The target is a DUF1232 domain-containing protein from Alcaligenaceae.

Target sequence: MFSRNKSKVNNEASDTEYANSFKKIGSRLGKPLLEKGLTLYYALRSPKTPKWAKRVIYGALAYLFLPIDAIPDLLPGVGFTDDLSVVAGALVTIAAYITPEIKQKARDSMFKWFPKYKD

Starting minibinder sequence: DDDDDGDDPKLMFLIMMLLIMLESSTKILKYLAAKGEPNDEETKREMARAAKAAAVLFILENL

All structures and binding effects here are computed predictions, not measurements.

## Trial 1: D8S, K52Y, L60Q

Q: Do the binder swaps D8S, K52Y and L60Q help predicted binding, hurt it, or leave it alone?

A: They hurt badly, so the starting design remains the parent sequence, the best so far. S8 keeps its hold on target Y41, but Y52 leaves target T81 and L84 for Y63 and I71, and polar Q60 loses target L91. The binder also shifts, and no single swap can be blamed.

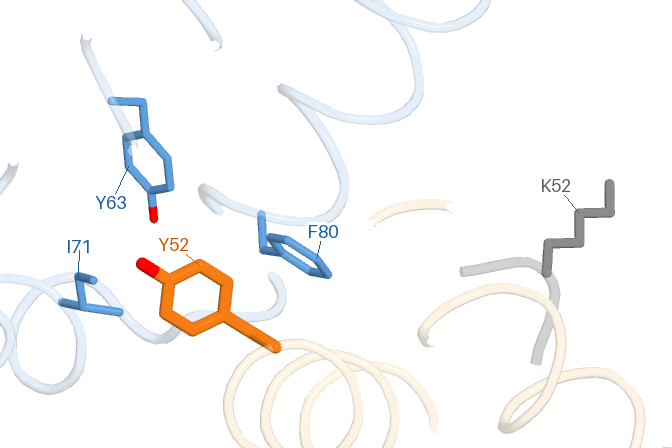
K52Y near target Y63, I71 and F80, with the old binder laid onto the new pose (old side chain gray, new orange, target blue). These views use one predicted model apiece and draw its polar contacts as dashes; only those that persist from model to model count as bonds in the text.

## Trial 2: L57R

Q: How does L57R compare with the parent sequence in predicted affinity?

A: It falls far short. Leucine in the binder's second helix rests against target L33, while arginine finds no steady partner. A charged side chain probably suits this greasy spot poorly.

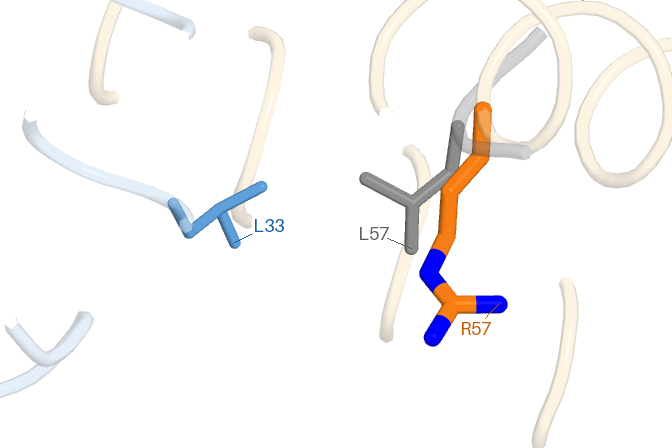
L57R beside target L33.

## Trial 3: K10E, A53R, V56E

Q: Good or bad for modelled binding: K10E, A53R and V56E?

A: Bad. E10 still meets target Y18, and R53 reaches target I68 as the pose shifts, but E56 gives up valine's contacts with target L84 and A88. Charge on that nonpolar patch is a plausible cause, though it is not tested alone.

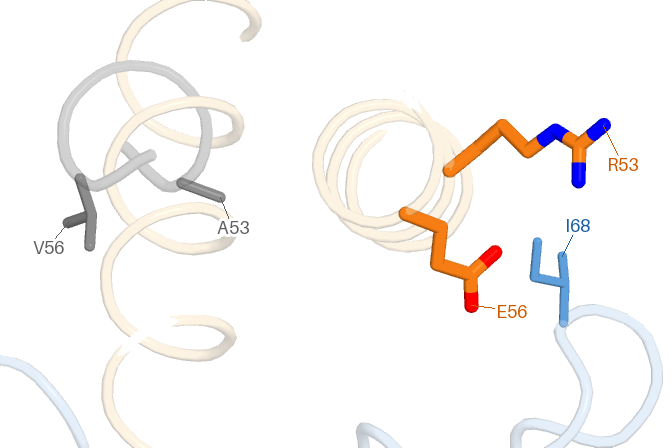
V56E and A53R near target I68, with the old binder laid onto the new pose.

## Trial 4: M16Y

Q: Is M16Y expected to help, hurt or be neutral?

A: It hurts greatly. Methionine in the binder's first helix nestles among target F22, I25, L29, L34, G37 and L38. Tyrosine keeps only F22 and I25, suggesting that a rigid ring cannot follow the flexible chain into this pocket.

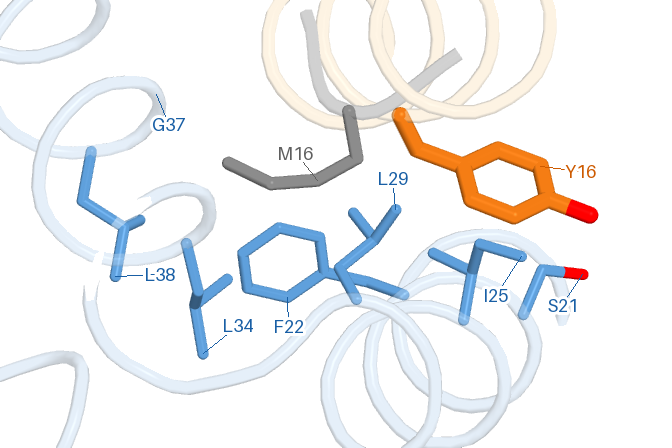
M16Y among target S21, F22, I25, L29, L34, G37 and L38.

## Trial 5: R49L, K52L, L57K

Q: Where do R49L, K52L and L57K put predicted affinity relative to the parent sequence?

A: Below it. L49 has no steady contact, and L52 keeps target L84 but cannot make lysine's hydrogen bond to the target's T81 backbone. K57 loses target L33, as arginine did. Any of these may contribute.

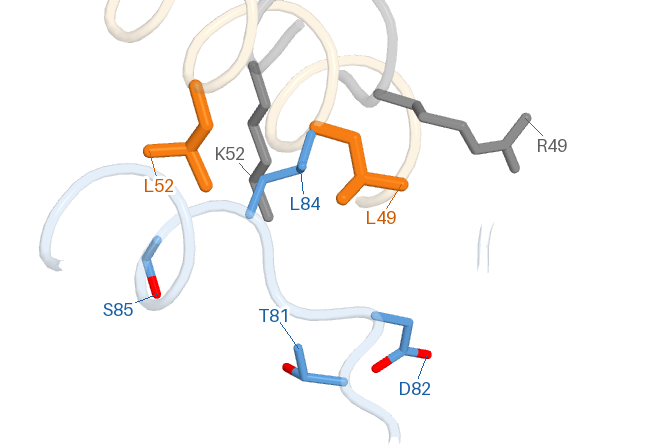
K52L and R49L near target T81, D82, L84 and S85.

## Trial 6: M21Y

Q: Is M21Y good or bad for predicted binding?

A: Good, and it joins the parent sequence. Tyrosine keeps methionine's contact with target L64 and adds target F65, so its broad ring may cover this hydrophobic surface better. Elsewhere, binder R49 settles against target L84 and hydrogen-bonds to the target's D82 backbone, while binder D4 gains a backbone hydrogen bond with target R45.

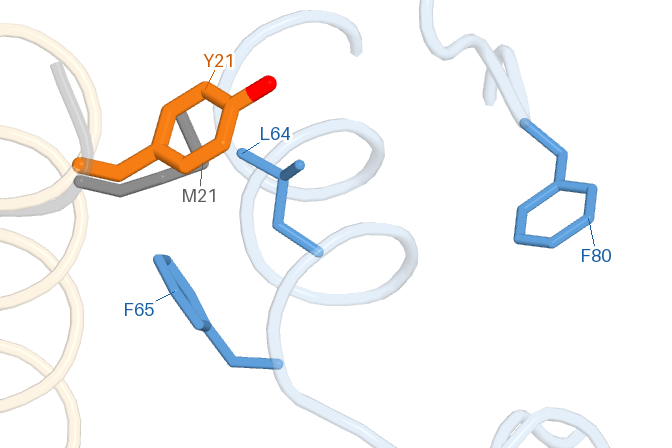
M21Y beside target L64, F65 and F80.

## Trial 7: I20L

Q: How does I20L rate for modelled binding: helpful, harmful or neutral?

A: Neutral, so it is not kept. Isoleucine touches target I25, R28 and L29, and leucine only L29. This position seems to tolerate a change of hydrophobic shape.

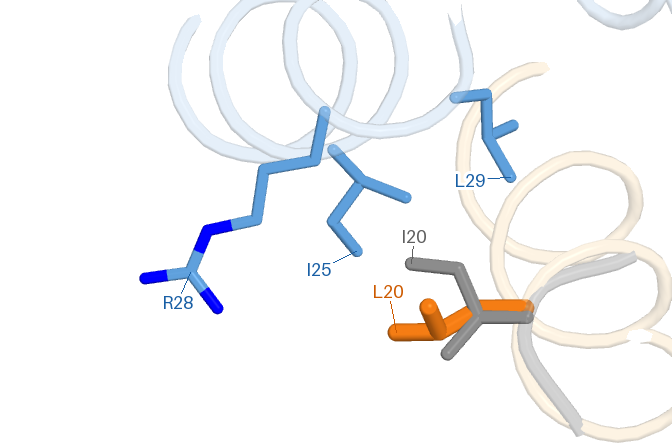
I20L beside target I25, R28 and L29.

## Trial 8: L19I

Q: How does the predicted affinity of L19I compare with that of the parent sequence?

A: It matches closely, and L19 stays. Both side chains lie against target L29 and L33, which apparently accept either branching pattern.

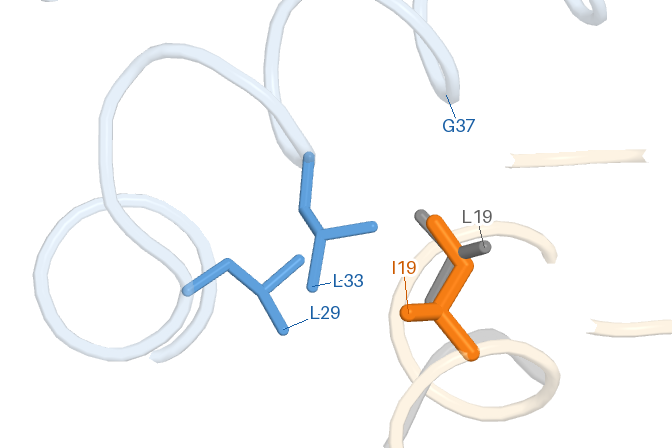
L19I near target L29, L33 and G37.

## Trial 9: F13G, I15E, L63E

Q: Good or bad for computed binding: F13G, I15E and L63E?

A: Very bad, and the binder can no longer be placed reliably. In the parent sequence, F13 meets target Y18, S21, F22 and I25; I15 meets target G37, L40 and Y41; and L63 meets target L40, A95 and I98. Removing a ring and adding charges probably strips away hydrophobic packing, and glycine may also loosen the helix.

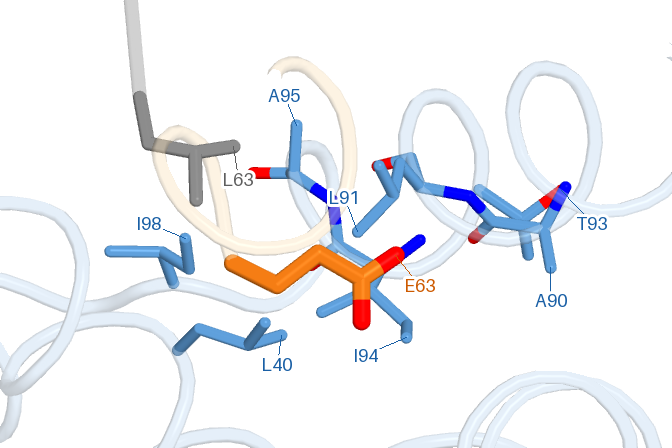
L63E near target L40, L91, A95 and I98, with the variant laid onto the earlier pose.

## Trial 10: L18S

Q: Does L18S help predicted binding, hurt it, or do neither?

A: It hurts badly. Leucine presses against target L61, whereas serine only grazes target L61 and F65. A small polar side chain likely leaves this oily patch poorly covered. Farther away, binder D7 loses its salt bridge to target K112.

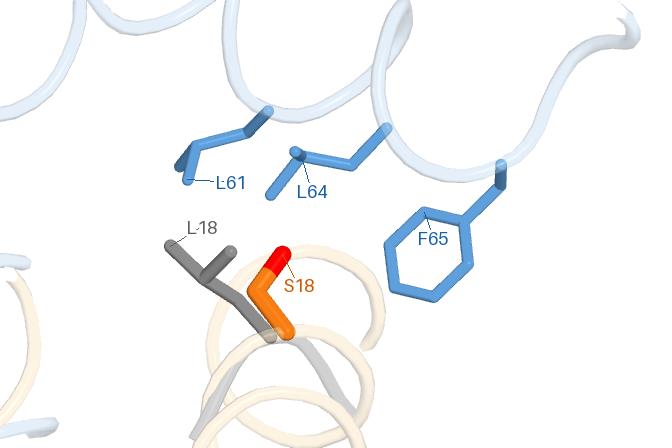
L18S near target L61, L64 and F65.

## Trial 11: D7Y, L14I, I59Y

Q: How do D7Y, L14I and I59Y fare against the parent sequence in modelled affinity?

A: Far worse. Y7 still touches target W113 but loses the hydrogen bond to it and the salt bridge to target K112. I14 lets go of target L61 and F65, and Y59 keeps target A88 but not L91 or V92. Each swap sheds contacts, so the blame cannot be assigned.

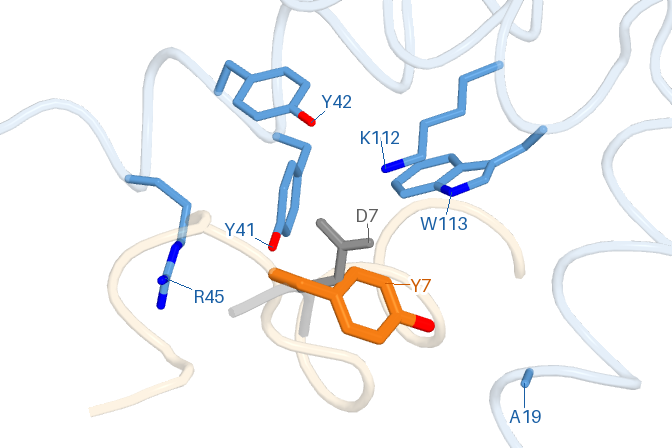
D7Y near target Y41, Y42, R45, K112 and W113.

## Trial 12: M12E

Q: Is M12E predicted to be good or bad for binding?

A: Very bad, with no trustworthy bound arrangement. Methionine sits among target F22, L38, Y41 and W113. Burying a carboxylate in this largely aromatic pocket probably costs too much, since the charge must give up its surrounding water.

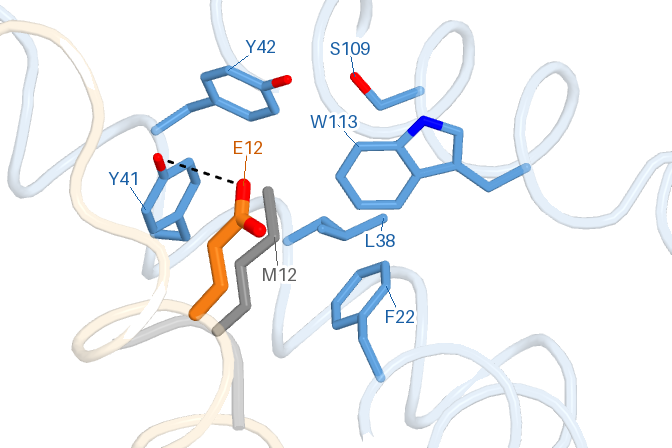
M12E among target F22, L38, Y41, Y42, S109 and W113.

## Trial 13: D2P, E23R, L60I

Q: Are D2P, E23R and L60I expected to help, hurt or be neutral?

A: They help, and all enter the parent sequence. Where E23 only brushes target L29, R23 lies against it and hydrogen-bonds to the backbone of target R28 and L29. P2 has no steady contact, and I60 keeps target L91 while losing L40. The new hydrogen bonds are an appealing explanation, but no variant isolates them.

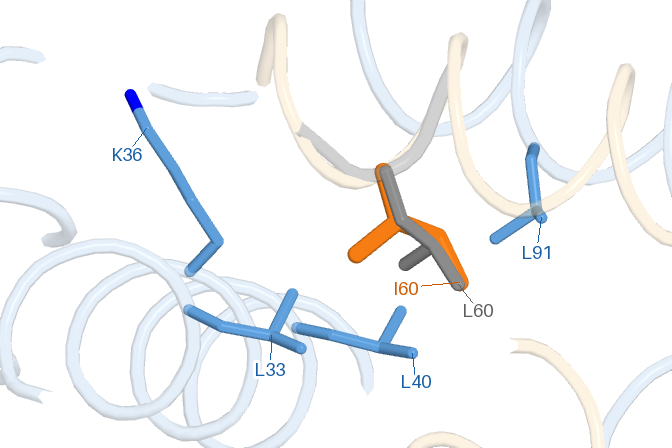
L60I near target L33, K36, L40 and L91.

## Trial 14: D3P

Q: How does D3P compare with the parent sequence in computed affinity?

A: They are about level, and D3 stays. Neither residue in this binder loop makes steady contact with the target, which probably explains the indifference.

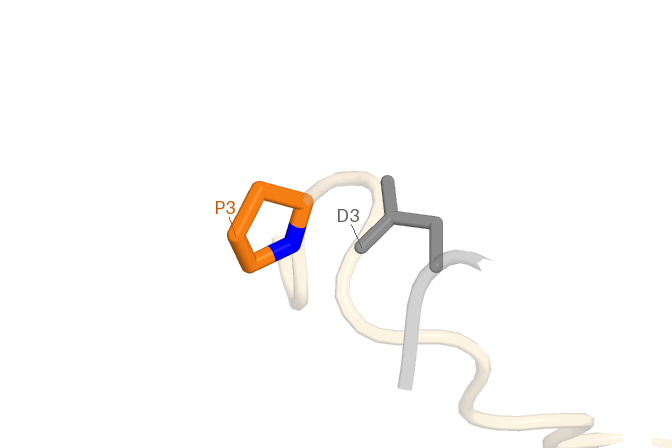
D3P, with the old binder laid onto the new pose and no target residue close enough to draw.

## Trial 15: L11M, L19I, E61Q

Q: Good or bad for predicted binding: L11M, L19I and E61Q?

A: Neither, so none is kept. M11 preserves leucine's contacts with target Y41 and Y58, I19 holds target L33 but loses L29, and Q61 skims target L33 and K36 as glutamate does. These conservative swaps seem to preserve enough of the packing.

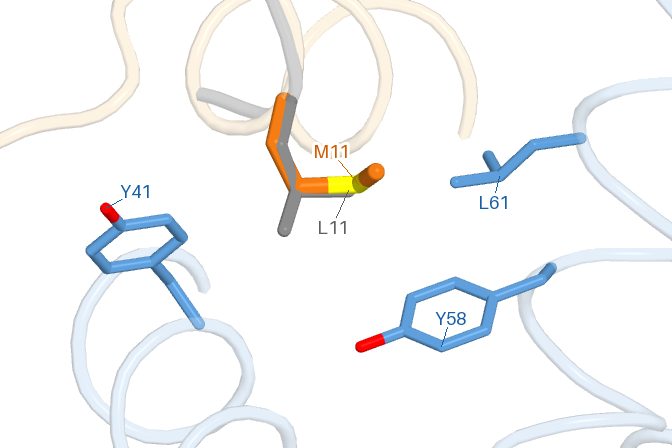
L11M beside target Y41, Y58 and L61.

## Trial 16: P9F

Q: Does P9F help modelled binding, hurt it, or leave it alone?

A: It changes little, and P9 stays. Phenylalanine keeps target Y18 and A19 and adds F22 and W113, but binder M12 loses its own contact with W113. The gain and loss may cancel.

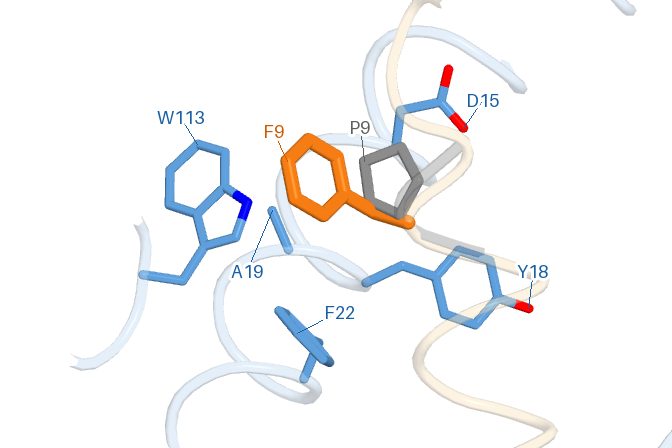
P9F near target D15, Y18, A19, F22 and W113.

## Trial 17: M12H, R49N, L57M

Q: Where do M12H, R49N and L57M leave predicted affinity against the parent sequence?

A: Far behind. H12 retains target F22 and Y41 but loses W113. The shorter N49 loses target L84 and the hydrogen bond to the target's D82 backbone, while M57 still touches target L33. Trouble from a more polar residue at binder position 12 would fit M12E, but the other swaps may matter too.

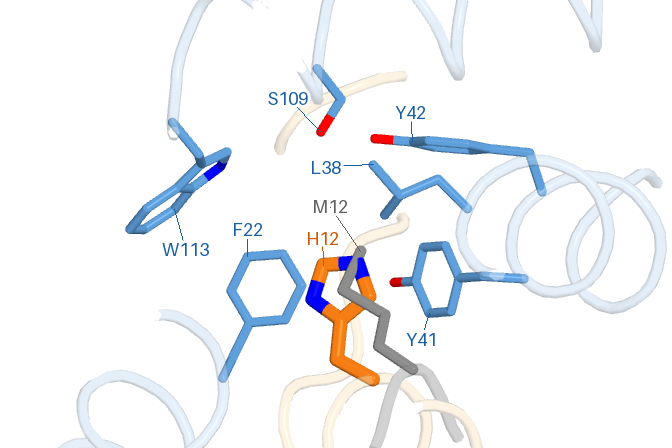
M12H among target F22, L38, Y41, Y42, S109 and W113.

## Trial 18: K10M, I20L, N39G

Q: Are K10M, I20L and N39G good or bad for predicted binding?

A: Neither, and the parent sequence stands. M10 meets target Y18 as lysine does, L20 keeps target I25 and L29, and binder loop position 39 has no steady contact either way. Similar contacts plausibly explain the similar result.

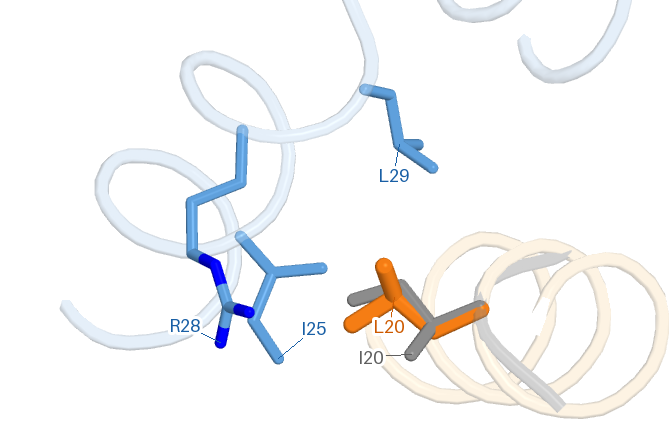
I20L near target I25, R28 and L29.

## What this target wants

The best design carries M21Y, D2P, E23R and L60I. It is predicted to bind far better than the start, with a confidently modelled interface.

Final sequence: DPDDDGDDPKLMFLIMMLLIYLRSSTKILKYLAAKGEPNDEETKREMARAAKAAAVLFIIENL

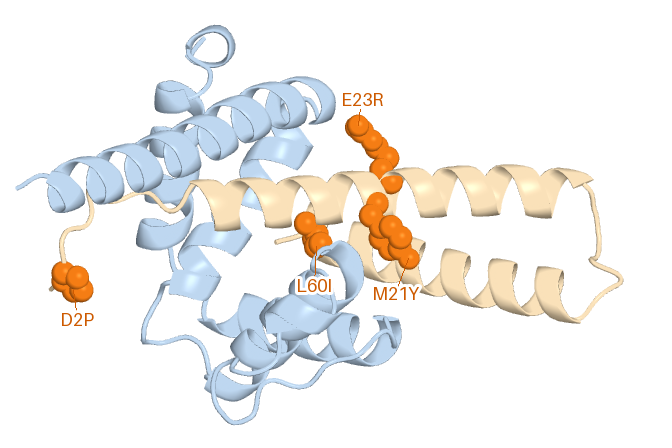
The final complex, with the target pale blue, the binder pale orange and side chains changed from the start as orange spheres.

The predictions favor a broad hydrophobic face on the binder's first helix. Single swaps make the clearest case for methionine at 12 by target F22, Y41 and W113, methionine at 16 by target L29 and L34, leucine at 18 by target L61, and tyrosine at 21 by target L64. The second helix appears to need a nonpolar residue such as leucine at 57, against target L33.

Grouped swaps give weaker support for keeping binder F13, L14, I15, V56, I59, I60 and L63 hydrophobic. They also favor polar links from binder D7 to target K112 and W113, from binder R23 and R49 to the target backbone, and from binder K52 to the target loop around D83.

Binder positions 3, 9, 10, 11, 19, 20, 39 and 61 each accept a swap with little predicted change. What the predictions disfavor is charge at binder positions 12 or 57, a bulky ring at 16, and a small polar side chain at 18.